# Nanobody edits against a Streptomycetaceae RAMA domain-containing protein

The target was a RAMA domain-containing protein from Streptomycetaceae.

Target sequence: MTVVIRVSLPNATVETKTVGDDIHIDIRVAEDGSDSATSTTPGGLAPMLERGDLVAGEELYWSRPRLGVKHLATVLPNGWLQFDGKAYRTPSGAAVAAAHTAADGWTAWRRSRDGVIIGSLRNQD

Starting nanobody, numbered sequentially along the chain: QVQLQESGGGSVQPGGSLTLSCAASGYTFSDYNMGWFRQAPGKENEGVAAIFNFEGLTTYADSVKGRFTISRDNAKDTVYLRMNSLKPEDTAIYYCASTKNNPLNKDRMKYWGQGTQVTVSS

This is the structural model for those sequences.
């Protein structure tokens, strides 16, 4: 038996998850013109937020002393990283934006409160 | 020149509600994160609510979660703070502020408003 579910809504997202014998289907619709839109695409920092290793609104930094600069970024509630007013889905995207060249954000960005390299939080089992 | 102008402050009884507004001008509002801060007598300025310029994402201080709601209207260059279930502890001067950085950190704010008084007393 085949079950077909059709969604004909603009900006709708569908997440399907099997839980035991059940299939959970989560349909979210973002309304155009809303002041309170939320992203449905989780960022690369989302697992760290989920575990409590990072906190939404928390500052990250990347010091580049040989160039005399210190970049600041903010962890967004959806796991994206904001740098200079723009949001990047991954820490590497933000690092490339900051450096204007290839960069690995997982080794570049540090948590401001204790200096921990965020890549060390990535594979915490 | 950049201006942030708060309004909507006043006196209310405990359990009451107020909505603050902050009108921005002189810069590209949609490029900035917005925060609401407050300073009670004898206390330090603290961040209470922030809204990012990306996807309308918000974050709140623990003391106001579930009671306060921040929102923004980029078409009107305005940020709002709806305050419900007000307590005497919420009495303070409320400031809106603007930054491209962490919008709950007072030391990262670029532009500040003048402040509006909120008083919660019986």
């Amino acid at each position: 038996m085949t079950v077909v579910i059709r969604v004909s809504l603009p900006n709708a997202t569908v997440e399907t998850k099997t839980v035991g014998d059940d299939i959970h289907i989560d349909i979210r619709v973002a309304e155009d013109g809303s002041d309170s839109a939320t992203s449905t695409t989780p960022g690369g920092l989302a697992p760290m937020l989920e575990r409590g290793d990072l906190v939404a609104g928390e500052e990250l930094y990347w010091s580049r002393p040989r160039l005399g600069v210190k970049h600041l970024a903010t962890v967004l509630p959806n796991g994206w990283l904001q740098f200079d007013g723009k949001a990047y889905r991954t820490p590497s995207g933000a690092a490339v934006a900051a450096a204007h060249t290839a960069a690995d954000g997982w080794t570049a960005w540090r948590r401001s409160r204790d200096g921990v390299i965020i890549g060390s939080l990535r594979n915490q089992d | 020149q950049v201006q942030l102008q708060e309004s909507g402050g006043g006196s209310v009884q405990p359990g009451g509600s107020l909505t603050l507004s902050c009108a921005a001008s002189g810069y590209t509002f949609s490029d900035y994160n917005m925060g609401w801060f407050r300073q009670a007598p004898g206390k330090e300025n603290e961040g209470v609510a922030a809204i990012f310029n990306f996807e309308g994402l918000t974050t709140y201080a623990d003391s106001v979660k579930g009671r306060f709601t921040i929102s923004r209207d980029n078409a009107k260059d305005t940020v709002y703070l709806r305050m419900n279930s007000l307590k005497p502890e919420d009495t303070a001067i409320y400031y809106c502020a603007s930054t491209k950085n962490n919008p709950l950190n007072k030391d990262r704010m670029k532009y500040w408003g003048q402040g509006t008084q909120v008083t919660v007393s019986s």

All structures and reported effects on binding came from computation, not experiment.

## CDR2 and the Leu76 surface

Step 1 combined F54Y and L57F in CDR2, a pair predicted to be favorable for binding. Binder Tyr54 kept the phenylalanine's contacts with target Leu76, Trp80 and Ala87, while Phe57 replaced leucine against target Leu76, Pro77 and Asn78. Binder Phe52 also gained contact with target Gln82. The larger side chains may have covered this mostly nonpolar surface more fully, although their contributions were not separated. This variant became the working design.

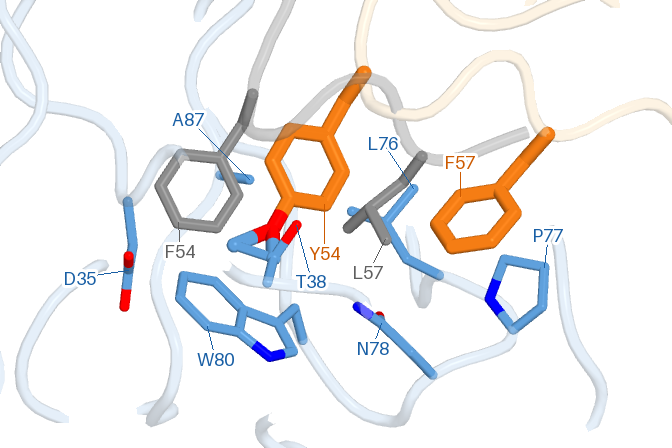
F54Y and L57F are shown with target Leu76, Pro77, Trp80 and Ala87, with old side chains in gray, new ones in orange and target residues in blue. The close-ups each come from a single predicted structure, whose polar contacts are dashed; the description keeps to bonds found in a majority of the models.

## The loops facing Thr74 and Gly85

In step 2, with D31N in CDR1 and N102S in CDR3, predicted binding was about the same as for the working design. Binder residue 31 only grazed target Gly85 in either form. Binder Ser102 lost the asparagine's hydrogen bond to the target Gly57 backbone, but kept its own backbone bond to target Thr74 and added a side-chain bond there. The exchange may have been roughly even. Neither edit was kept.

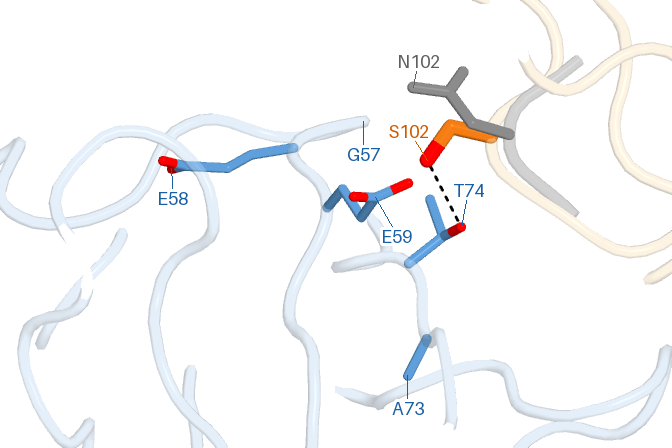
N102S is shown with target Gly57, Glu59 and Thr74.

Step 3, F52Y in CDR2 with K100S in CDR3, appeared in the prediction to impair binding severely. Binder Tyr52 still lay against target Thr74 and Leu76 but no longer touched Gln82. Binder Lys100 had rested on target Asp84 and Gly85, whereas Ser100 touched and hydrogen-bonded to Asp84 and formed a backbone bond with Gly85. Removing a long, positive side chain beside an aspartate may have cost more than those bonds supplied, but either edit could have been responsible. Both were discarded.

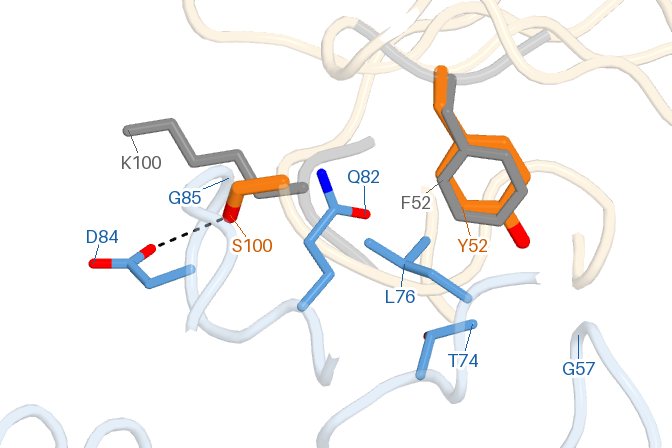
F52Y and K100S are shown with target Thr74, Leu76, Gln82, Asp84 and Gly85.

## CDR2 along Leu76, Pro77 and Trp80

With F52W, E55Q and F57S in step 4, the nanobody likely ranked far below the working design as a binder. It could not be placed reliably on the target, so its new contacts were unknown. Previously, binder Glu55 had touched target Thr38 and Ser39 and hydrogen-bonded to the Ser39 backbone, while both phenylalanines had met target Leu76. Enlarging one ring and removing the other may have spoiled that fit. The working design was retained.

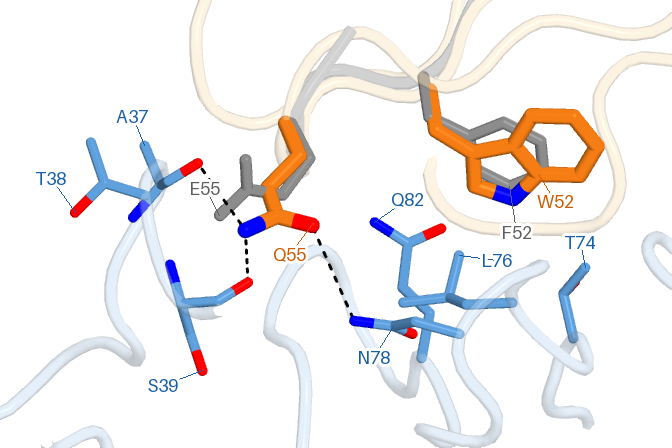
F52W and E55Q are shown with target Thr38, Ser39, Thr74 and Leu76.

With Y54F, F57L and N101G in step 5, the modelled binder held the target much less firmly. The restored CDR2 residues kept the same partners, and CDR3 residue 101, formerly brushing target Leu72 and Thr74, now brushed only Thr74. Binder Phe52 traded target Gln82 for Pro77, binder Asn53 lost its hydrogen bond to the target Gly85 backbone, and binder Lys100 left target Asp84. Beyond undoing step 1, the variant may have loosened CDR3 through its flexible glycine. It was set aside.

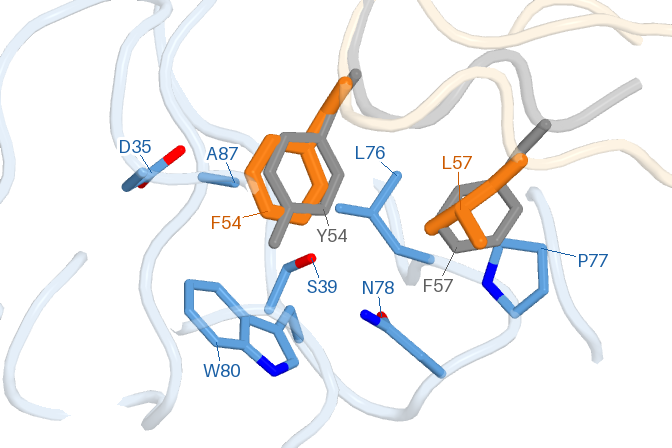
Y54F and F57L are shown with target Leu76, Pro77, Trp80 and Ala87.

In step 6, Y54D with F57W was predicted to be highly unfavorable for binding. No dependable arrangement of the complex emerged. Aspartate put a short, charged side chain where the binder's tyrosine had covered target Leu76, Trp80 and Ala87, probably a poor match for these nonpolar residues. Whether tryptophan alone would fit at position 57 remained open. The edits were dropped.

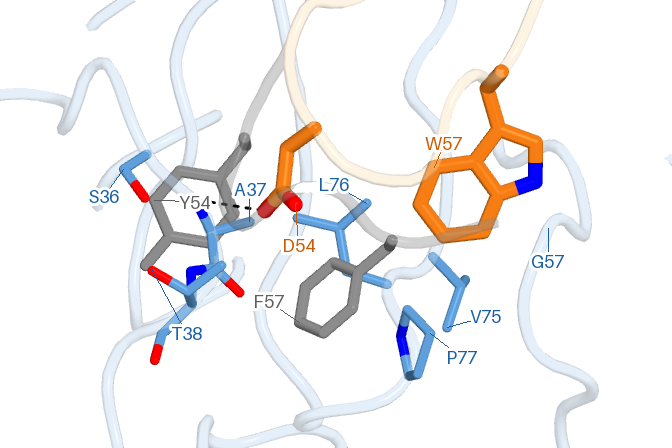
Y54D and F57W are shown with target Ser36, Ala37, Leu76 and Pro77.

In step 7, with F52E, Y54K and F57L in place, predicted binding was far weaker than for the working design. The binder's position was again uncertain. These edits removed the aromatic rings surrounding target Leu76 and replaced those at 52 and 54 with charged groups, which are costly to bury. That probably dismantled the hydrophobic contact, and none was retained.

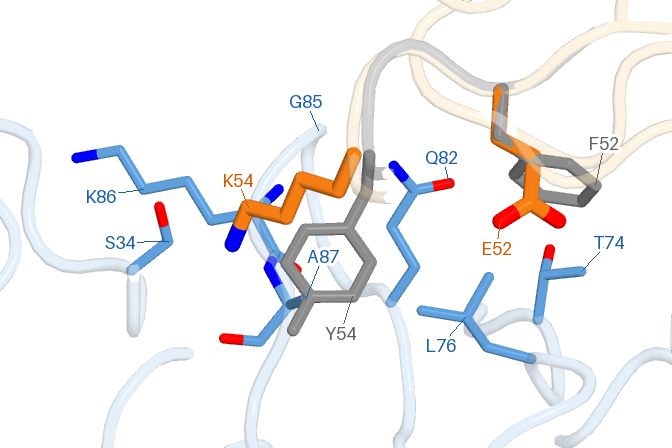
F52E and Y54K are shown with target Thr74, Leu76, Gln82 and Ala87, with the variant superimposed on the earlier design's pose.

Step 8, Y54S with F57Y, appeared to impair modelled binding greatly. Binder Ser54 no longer reached target Leu76 or Trp80 and only skimmed Asp35 to Ala37, Gln82, Gly85 and Ala87. Binder Tyr57 preserved the phenylalanine's contacts and added a hydrogen bond to target Asn78. Loss of the ring at 54 therefore seemed the likelier cause, with serine's hydroxyl no substitute. The pair was not adopted.

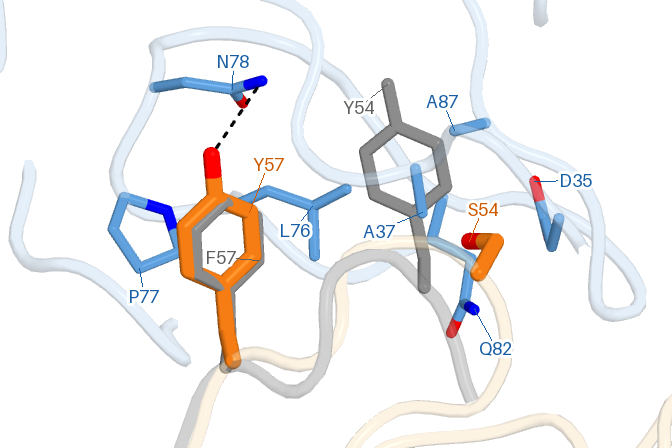
Y54S and F57Y are shown with target Leu76, Pro77, Asn78 and Ala87.

With Y54V and F57T in step 9, the nanobody was expected to rank well below the working design as a binder. The prediction gave no trustworthy binding geometry. Both replacements were short and branched near the backbone, and probably could not span the target surface from Pro77 to Trp80 as the rings had. The working design stayed as it was.

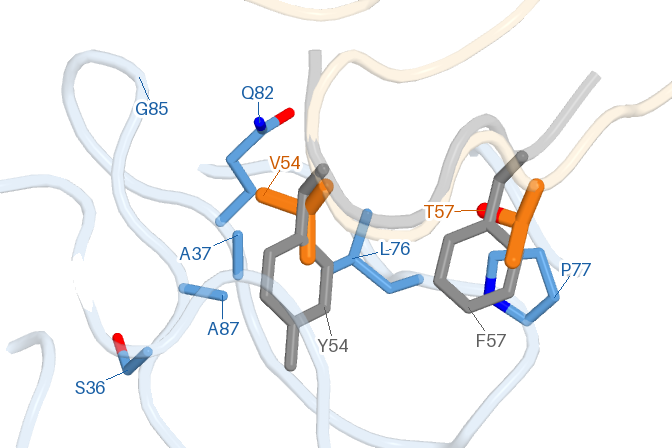
Y54V and F57T are shown with target Leu76, Pro77 and Ala87.

## Gln82 and the interface rim

With N33A in CDR1 and N101S in CDR3 in step 10, the binder was predicted to hold the target far less firmly. Its placement was unresolved. Alanine could not reproduce the hydrogen bond from binder Asn33 to target Gln82, whereas binder Asn101 had only lightly touched target Leu72 and Thr74. The missing bond was a plausible cause, though a role for Asn101 in shaping CDR3 could not be excluded. Both asparagines were retained.

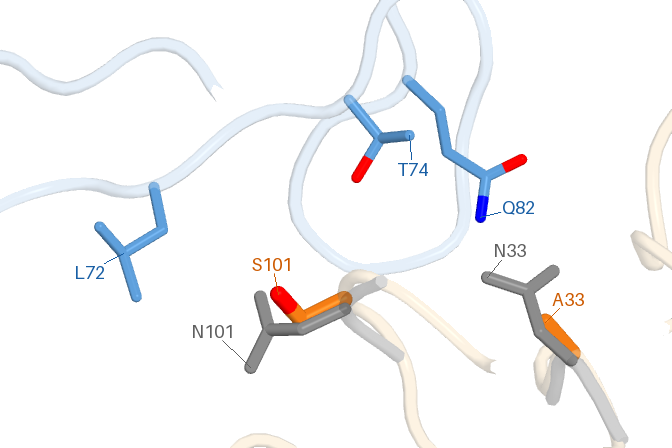
N33A and N101S are shown with target Leu72, Thr74 and Gln82.

In step 11, the combination of D31E, F52G and E55Q was computed to be very unfavorable for binding. It yielded no credible model of the complex. The edits at binder positions 31 and 55 were conservative, but glycine removed the whole side chain that had rested on target Thr74, Leu76 and Gln82. This made F52G the likeliest cause, without isolating it. Nothing was carried forward.

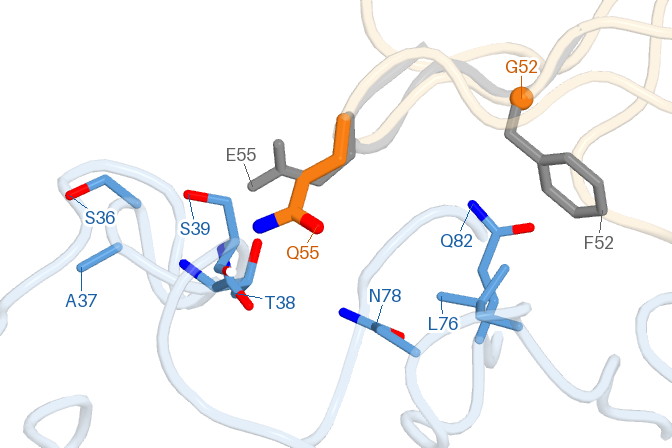
F52G and E55Q are shown with target Thr38, Ser39, Leu76 and Gln82, with the variant overlaid on the earlier design's pose.

In step 12, with E55G in CDR2 and M109Q and K110A in CDR3, predicted binding was stronger than for the working design. Binder Gly55 gave up the glutamate's contacts, including the hydrogen bond to target Ser39, and only grazed Thr38. Binder positions 109 and 110 made no persistent target contact before or after, and binder Asn102 lost its backbone bond to target Thr74. The contacts thus did not explain the gain, though glycine may have eased the CDR2 turn. All three edits entered the working design.

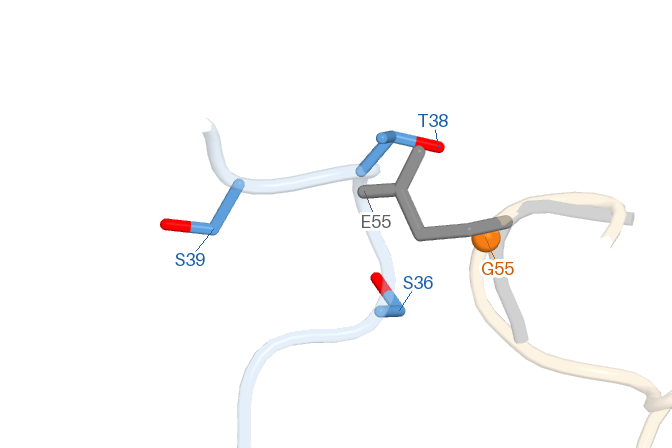
E55G is shown with target Ser36, Thr38 and Ser39.

Step 13, F52Y with the CDR3 edit L104F, appeared to improve predicted binding. Binder Tyr52 touched target Thr74 and Leu76 as phenylalanine had, and binder residue 104 stayed without lasting target contact. Elsewhere, binder Asn102 settled against target Thr74, and binder Arg108 was no longer near the like-charged target Lys70, suggesting a helpful adjustment of CDR3. Both edits were kept, with neither credited alone. Tyrosine's acceptability here pointed to K100S as the liability in step 3, although the backgrounds differed.

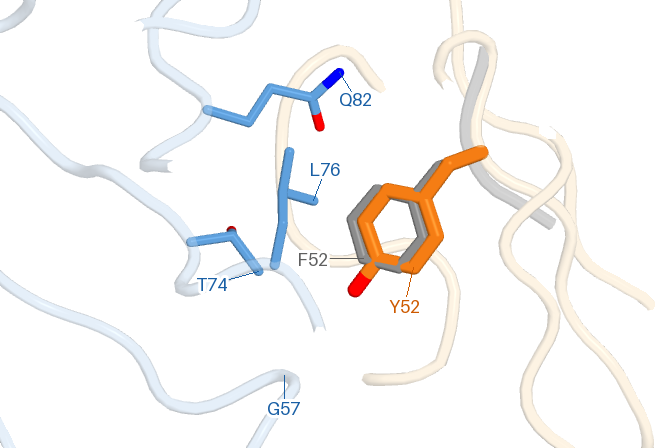
F52Y is shown with target Gly57, Thr74, Leu76 and Gln82.

## Polar and aromatic contacts from Glu59 to Ala87

With N33Q, G56H and F57Y in step 14, the nanobody likely ranked far below the working design as a binder. No reliable bound position was found. Glutamine lengthened the binder side chain that had hydrogen-bonded to target Gln82. Histidine replaced a CDR2 glycine that had no regular target contact but may have allowed a tight turn. Tyr57 had preserved its contacts in step 8, making the other edits more suspect. All were discarded.

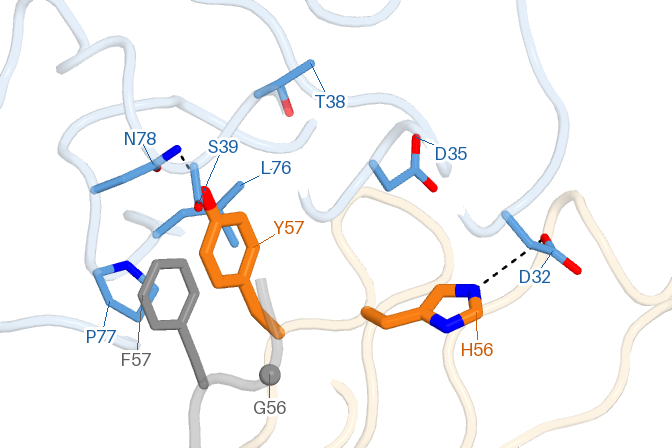
G56H and F57Y are shown with target Thr38, Ser39, Leu76, Pro77 and Asn78.

With Y52F and the CDR3 edit R108P in step 15, the modelled binder held the target much less firmly. Binder Phe52 kept target Thr74 and Leu76 and also reached Gln82. Binder Pro108, however, lost the arginine's salt bridge with target Glu59 and its contact with Leu72. Since phenylalanine had served at 52 in earlier working designs, R108P was the more probable cause, through lost contacts or a distorted loop. Neither edit was kept.

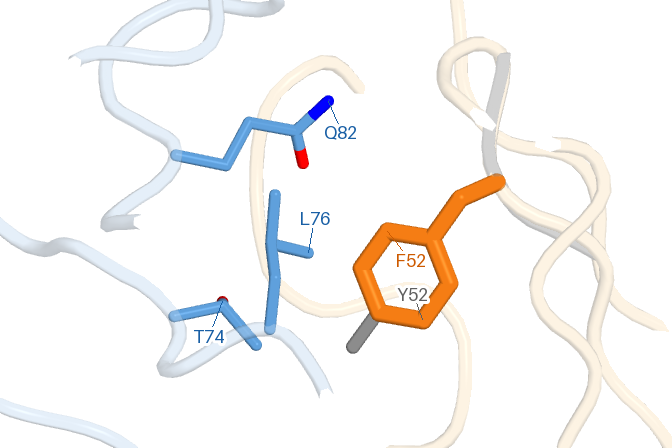
Y52F is shown with target Thr74, Leu76 and Gln82, with the previous binder superimposed on the new pose.

In step 16, Y54L with F57L was predicted to be strongly unfavorable for binding. Binder Tyr54 had by then spanned target Ser36, Ala37, Leu76, Trp80 and Ala87, whereas Leu54 lay against Gln82, Lys86 and Ala87. Binder Leu57 kept the same partners as phenylalanine, but binder Lys100 lost target Asp84 and Gly85. The shift suggested that position 54 needed a ring's shape and reach as well as hydrophobicity. The working design was unchanged.

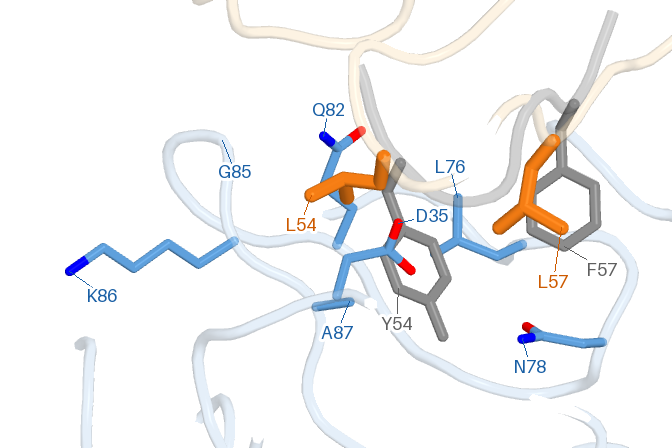
Y54L and F57L are shown with target Leu76, Gln82, Lys86 and Ala87.

In step 17, with N33Q and the CDR2 edit N53D in place, predicted binding was far weaker than for the working design. The complex could not be modelled with confidence. Both binder asparagines had hydrogen-bonded to target Gln82, and Asn53 also to the target Gly85 backbone. Glutamine changed the reach of one, while aspartate removed the other's side-chain donor and added a charge, probably disrupting this network. The edits were not retained.

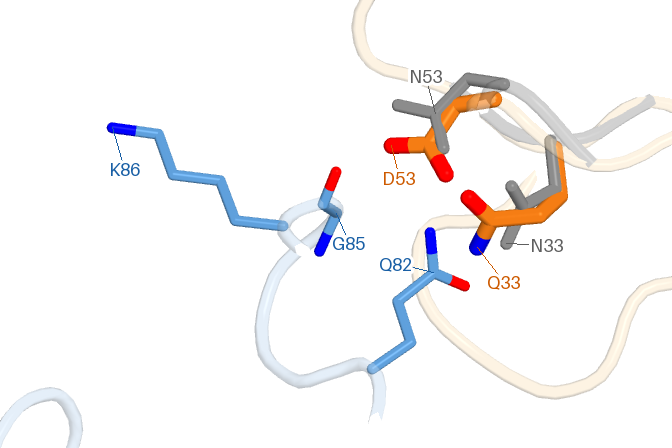
N33Q and N53D are shown with target Gln82, Gly85 and Lys86, with the variant placed on the earlier design's pose.

## The interface as a whole

The best design was the one from step 13, carrying F52Y, F54Y, E55G, L57F, L104F, M109Q and K110A. It was predicted to bind far better than the starting nanobody, and its interface was modelled with confidence.

Final sequence: QVQLQESGGGSVQPGGSLTLSCAASGYTFSDYNMGWFRQAPGKENEGVAAIYNYGGFTTYADSVKGRFTISRDNAKDTVYLRMNSLKPEDTAIYYCASTKNNPFNKDRQAYWGQGTQVTVSS

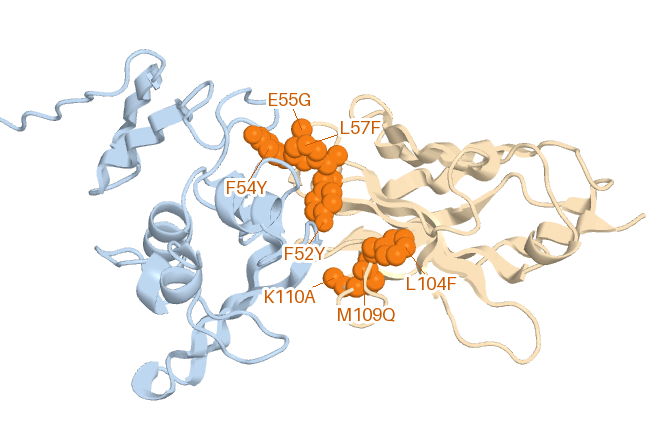
The whole final complex is shown with the target in pale blue, the binder in pale orange and side chains that differ from the start as orange spheres.

The predictions favored an aromatic CDR2 around target Leu76: tyrosine or phenylalanine at binder position 52 against Thr74, tyrosine at 54 against Trp80 and Ala87, and phenylalanine at 57 against Pro77 and Asn78. They also favored keeping binder Asn33 and Asn53 as hydrogen-bond partners for target Gln82. In CDR3, they supported binder Lys100 beside target Asp84 and Gly85, Arg108 paired with target Glu59, and Asn101 near target Leu72. Binder position 102 appeared to accept asparagine or serine beside target Thr74, and position 55 could do without a side chain.

Because edits always came in groups, these preferences remained inferences. The predictions argued against small or charged residues in the aromatic cluster, leucine or valine at binder position 54, changes to the asparagines facing target Gln82, and removal of the positive side chains at binder positions 100 and 108.